# Substitutions in a minibinder against a DUF2809 domain-containing protein

A phenylalanine projecting from a helix, with an arginine beside it, marks one end of a largely hydrophobic site on the target, a DUF2809 domain-containing protein from Actinomycetes. A 70-residue minibinder lays two helices across this site.

Target sequence: MGRDPSSLCRYQGVFNVVGGLWPLVNRRSFEWVFGPKADEWLMYTVGGLMASLGWVQLAAGGTAEGHRLARRAGTGAAFTLLTIDLIYVPAGRIRPTYLLDAAMEVGWLLAWFRTPQPGSVSAAMSRVRGRRR

Starting binder sequence: SLEREIFIARIKLAKSMAERVVSQLEALLRKYEEEGPEEYAGPIAFLRFLIPILKDQIREIEEIIAEAEN

Predicted starting complex, target first:
């Protein structure tokens, strides 16, 4: 049941690009779901950075180093967003719809933890770090 | 090894955060069921679908932790 790092880079990358571009392209629908944002410039800034992160993940290519960097970016973003959701939803500062994002971020973290790190190359490298070679 | 210890620490943190997400979703579900089960029927159905999925993910995390600690 292992998950392939290349697919995970693509799936989370698309999620981050789409989610990041969402308020940039259609602010009204974004605010309909997540609530009005008083500081639109901040909403746009976060959206742009999130989309940029997703783009980095999509650019990981087929190399182990690219996957490692995409994993680092993806897990860091997921922990960050999840932390914000867990603090501010119960505080009443952001809508409970942010728990949908929290669930997605948990999903990304689990997917990365199920994906073997560097020894995930298809031949399962001969040992922990290089059975093949 | 340090790499294994860091992995275990990170995944335990992720598990703790996942448990908190489930707890908050369960609280939200109870709130909707108490305040307006017909008005919130859609959100209620979605939460009833989502929460078990997250609990299954937490169970998978527990298995990964157990394997990593052995």

All structures and binding effects described here are computed predictions, not experimental measurements. Each mutant is made from the best binder so far, the incumbent, and compared with it.

## 1. A18L

Binder A18, on helix 1, rests against target V106. With leucine in its place, the mutant ranks lower than the starting design. It has no reliable placement on the target, which suggests there is little room here beyond a methyl group.

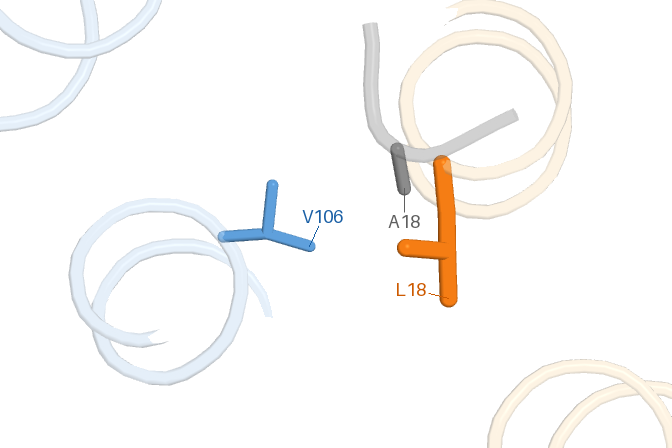
A18L beside target V106, with the old side chain in gray, the new one in orange and target residues in blue. Here and below, any dashes link polar atoms that lie close in one sampled model; the text counts only contacts that most of the models share.

## 2. R10Y

Tyrosine replaces R10, a helix 1 residue that lies against target F113. This mutant ranks lower, and its position on the target is uncertain. A rigid ring may fit less easily beside F113 than the flexible arm of arginine.

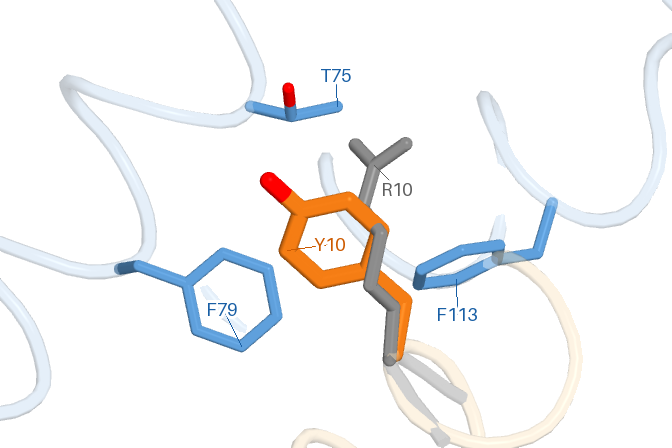
R10Y laid onto the incumbent's pose, with target T75, F79 and F113.

## 3. A18I

The binder's alanine facing target V106 now becomes isoleucine. The substitution ranks lower and leaves the docking unsettled. Since leucine and isoleucine fare alike, added bulk is a likelier cause than the position of the branch.

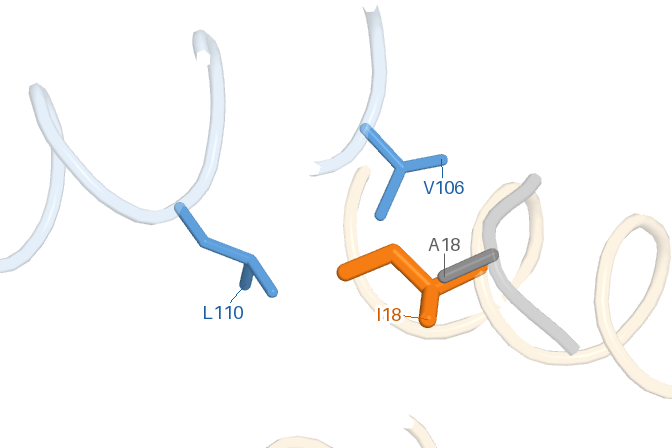
A18I with target V106 and L110.

## 4. R20W

R20 of helix 1 leans on target L86, and exchanging it for tryptophan gives a mutant that ranks lower. No dependable complex emerges. The arginine stem may already supply suitable nonpolar contact where a broad indole is hard to accommodate.

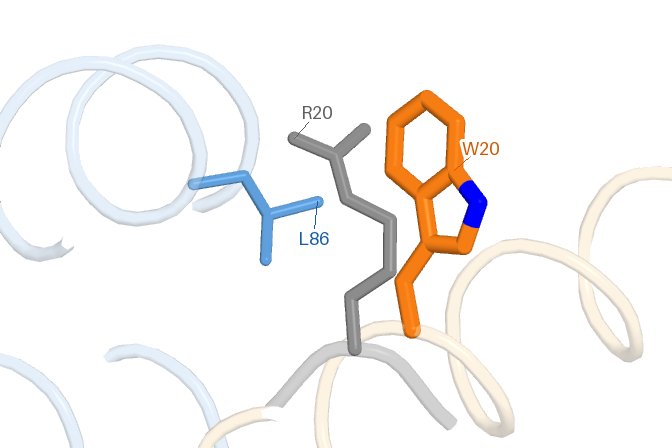
R20W beside target L86.

## 5. Q24R

Q24, further along helix 1, meets target P90 and L99. Arginine here ranks lower, with no well-defined binding mode. A longer, charged side chain is plausibly a poor match for these nonpolar neighbours.

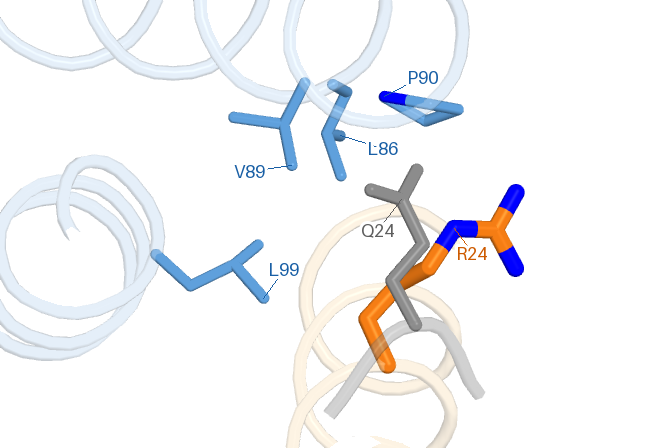
Q24R among target L86, V89, P90 and L99.

## 6. I11A

Alanine replaces I11, which presses on target F113 from helix 1. The mutant ranks far higher and becomes the incumbent. A11 still touches F113, and binder E60 on helix 2 gains contact with target L110. The smaller side chain probably lets both helices settle more closely around the phenylalanine.

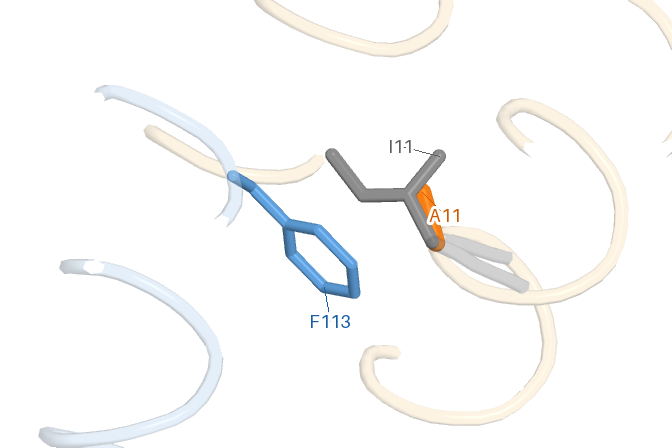
I11A beside target F113.

## 7. I64W

In the incumbent, I64 of helix 2 contacts target F113. Tryptophan at this position ranks far lower. The binder loses its clear placement, perhaps because the indole crowds the region around F113.

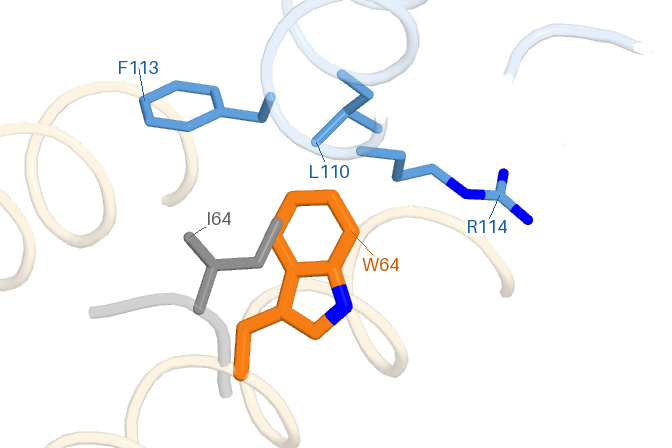
I64W with target L110, F113 and R114.

## 8. V21L and I61F

Leucine replaces V21 of helix 1, which touches target L86 and A102, while phenylalanine replaces I61 of helix 2, which only grazes target L110. The double mutant ranks higher, and both substitutions are carried forward.

L21 keeps the valine's partners and adds target L99 and A103, and F61 lies against target L109 and L110. Binder A14 shifts from target F113 to L109, and binder Q24 from target L99 to L86. Fuller hydrophobic packing is the likely benefit, although this mutant cannot separate the two contributions.

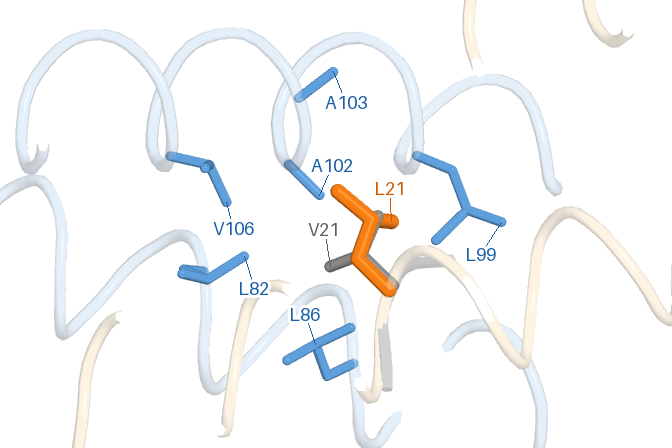
V21L among target L82, L86, L99, A102, A103 and V106.

## 9. A11F and F61M

Binder A11, against target F113, becomes phenylalanine, and binder F61, against target L109 and L110, becomes methionine. Together they rank far lower, and the complex is poorly defined. Crowding at position 11 would agree with the effect of I11A, but loss of the ring at 61 may also matter.

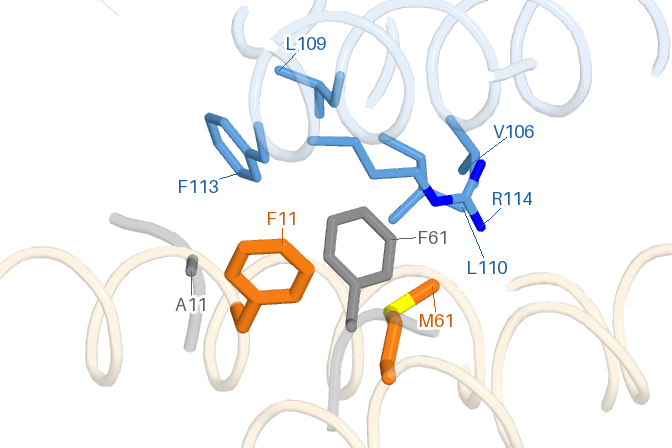
A11F and F61M with target V106, L109, L110, F113 and R114.

## 10. I64W

Tryptophan again replaces binder I64, which now meets both target F113 and R114. The result ranks far lower than the incumbent and cannot be placed with confidence. The same outcome in two backgrounds suggests that the indole is too large for this position.

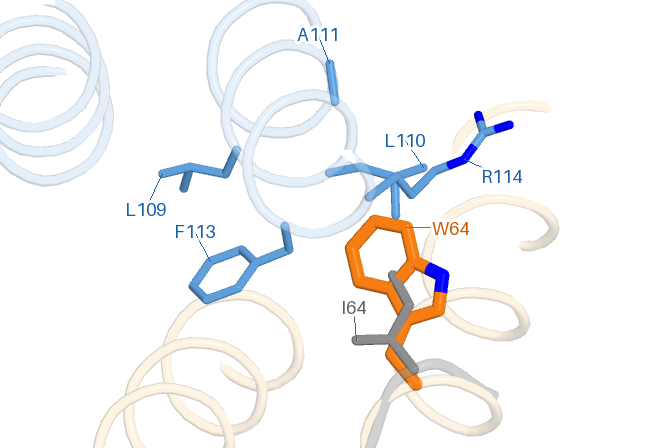
I64W laid onto the incumbent's pose, with target L109, L110, A111, F113 and R114.

## 11. L50Y

L50 of helix 2 sits against target A103. The tyrosine mutant ranks far lower. Y50 leaves A103 and only brushes target M104, while binder A14 loses target L109. The longer, polar-tipped ring probably cannot occupy the leucine's space and may disturb packing further away.

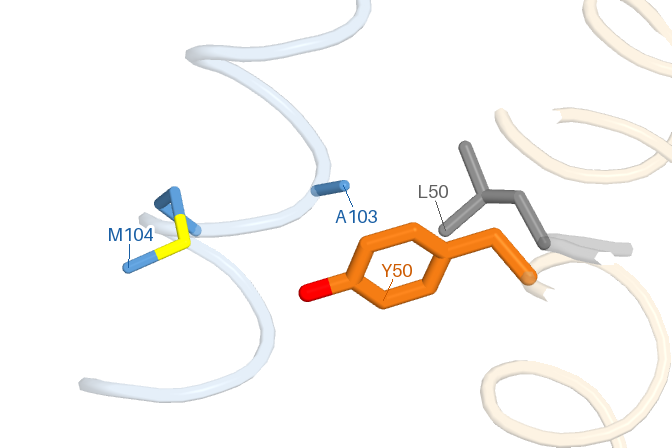
L50Y with target A103 and M104.

## 12. E67W

Near the end of helix 2, tryptophan replaces E67, a neighbour of target M125. This substitution ranks far lower and yields no trustworthy docking. Although tryptophan can pair well with methionine, its bulk or the lost charge may be costly here; the contacts do not say which.

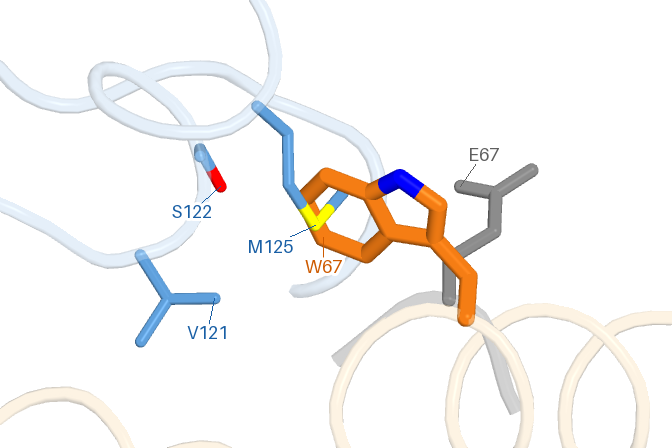
E67W laid onto the incumbent's pose, with target V121, S122 and M125.

## 13. F49Q

F49 of helix 2 makes no lasting contact with the target. With glutamine there, the mutant ranks higher and takes over as the incumbent. Q49 has no steady target partner either, so contacts do not explain the gain. A polar side chain may simply suit a position outside the interface.

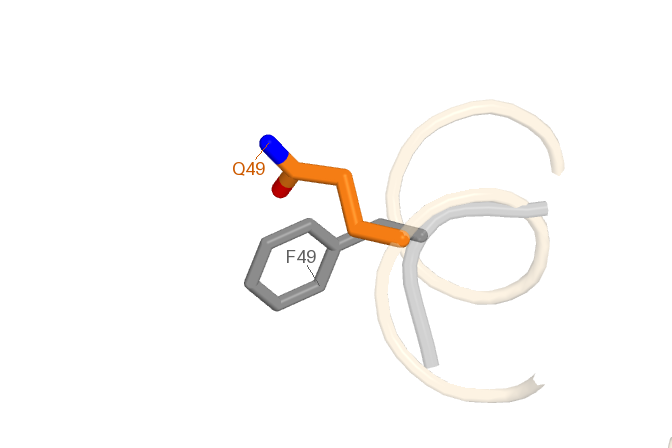
F49Q, with no target residue close enough to be drawn.

## 14. L28I

Isoleucine replaces L28, which meets target P96 from helix 1. The mutant ranks about level, and the incumbent stays. I28 lightly touches target P96 and L99, apparently trading a firmer contact for looser ones of similar worth.

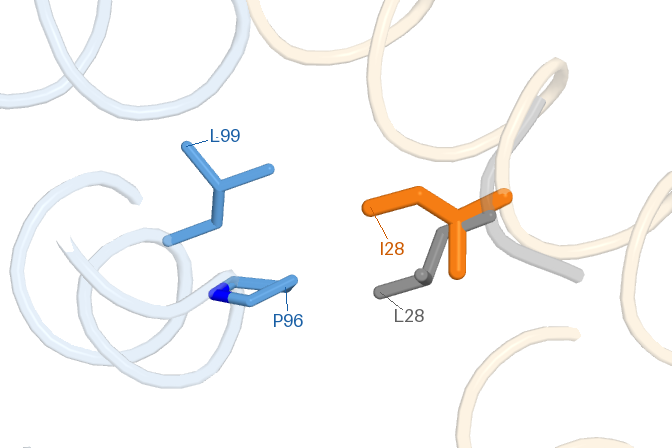
L28I with target P96 and L99.

## 15. E3K

This substitution reverses the charge of binder E3, which rests on target V121 at the start of helix 1. The ranking is essentially unchanged, and E3 is retained. K3 skims target G119 and V121, and binder E67 picks up target M125. Charge seems to matter little at this edge.

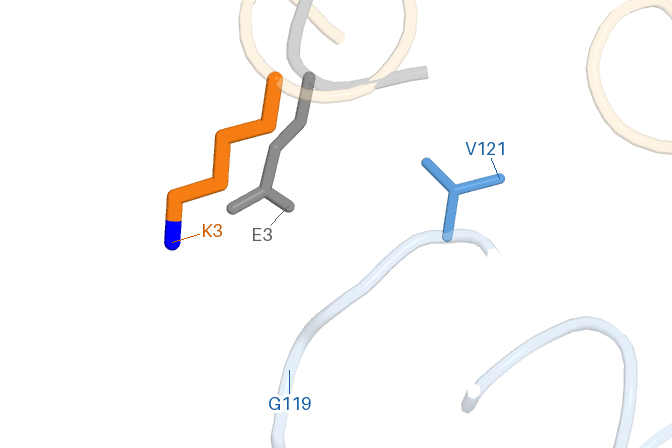
E3K with target G119 and V121.

## 16. L21V and Q57A

Binder L21, in contact with target L86, L99, A102 and A103, returns to valine, and binder Q57, against target L110, becomes alanine. The pair ranks about the same as the incumbent and is not adopted.

V21 keeps only L86 and A102, and A57 just reaches target V106 and L110. Binder Q24 moves back from target L86 to L99, while binder L54 and F61 gain target A103 and F113, respectively. This repacking may offset the smaller side chains. The result hints that F61 matters more than L21 in mutant 8, but Q57A clouds the comparison.

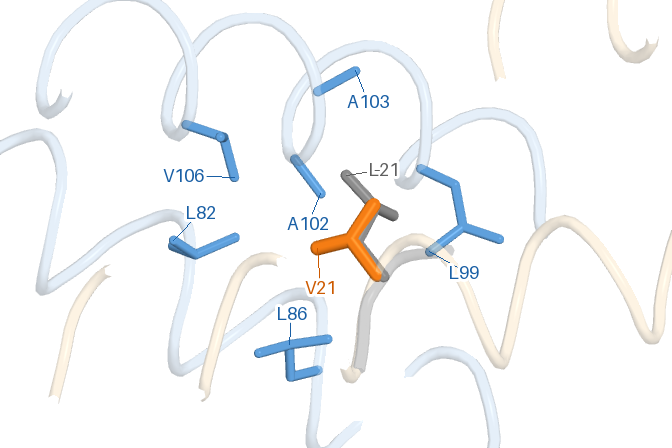
L21V among target L82, L86, L99, A102, A103 and V106.

## 17. R10E

Binder R10 now forms a hydrogen bond to target T75 as well as touching target F113. A glutamate here ranks on a par with the incumbent, which is kept. E10 retains F113 without the hydrogen bond, binder F61 gains target V106, and binder R20 loses target L86. Taken with R10Y, this suggests that flexibility counts for more than charge at position 10.

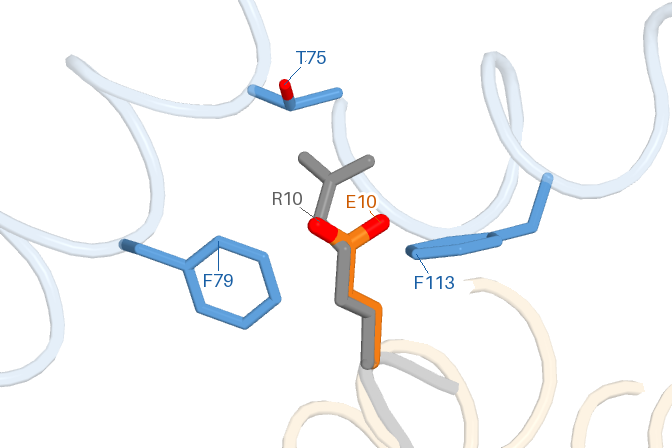
R10E with target T75, F79 and F113.

## 18. F7L

Leucine replaces F7 of helix 1, whose ring lies against target F113 and S122. The mutant ranks lower. L7 keeps F113 but exchanges S122 for target V121, and binder F61 gains target V106. The flat ring probably covers this surface better than leucine does.

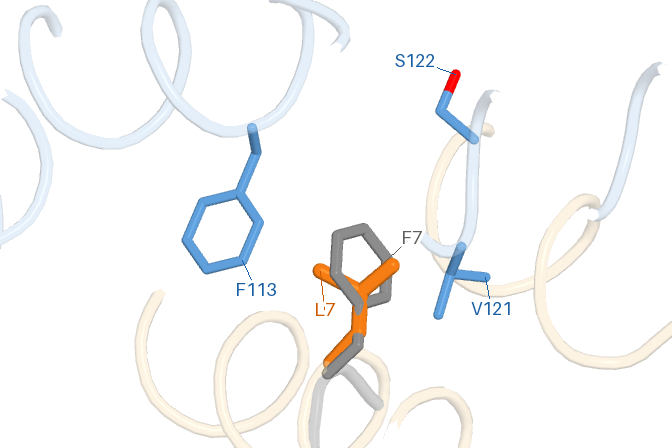
F7L with target F113, V121 and S122.

## The final design

The best design is mutant 13, which carries I11A, V21L, F49Q and I61F. It ranks far higher than the start, and its interface is predicted with confidence.

Final binder sequence: SLEREIFIARAKLAKSMAERLVSQLEALLRKYEEEGPEEYAGPIAFLRQLIPILKDQIREFEEIIAEAEN

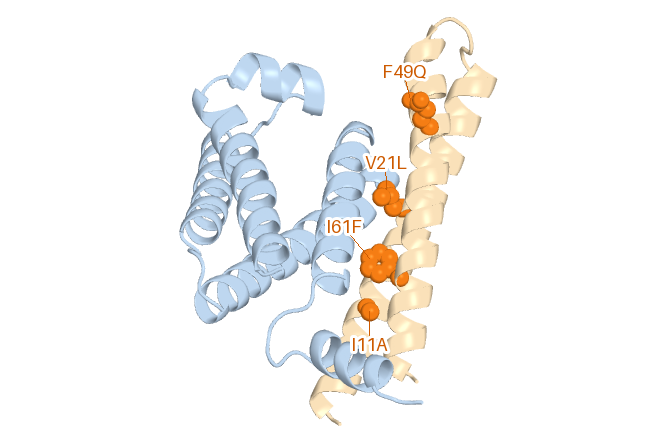
The whole final complex, with the target in pale blue, the binder in pale orange and side chains that differ from the start as orange spheres.

## What this target wants from a binder

The predictions favor a closely fitted, mostly nonpolar face. Around target F113, they favor a small alanine at binder position 11, an aromatic ring at 7, a flexible side chain of either charge at 10 and a moderately sized aliphatic one at 64.

Along helix 1, L13, A14 and M17 cover target F79, a small A18 faces target V106, and leucine or possibly valine at 21 meets target L86 and A102. Neutral Q24 forms a hydrogen bond to the backbone of target L86. On helix 2, L50 fits target A103, F61 covers target L109 and L110, and E60 makes a salt bridge to target R114. F61 is favored jointly with L21, and the roles of unsubstituted positions rest on modelled contacts alone. Away from the interface, glutamine is preferred to phenylalanine at binder position 49, while edge positions 3 and 28 tolerate the changes tried.

The main thing to avoid is added bulk where the fit already appears close. The predictions disfavor larger aliphatic residues at 18, isoleucine at 11, tyrosine at 10 or 50, arginine at 24, and tryptophan at 20, 64 or 67.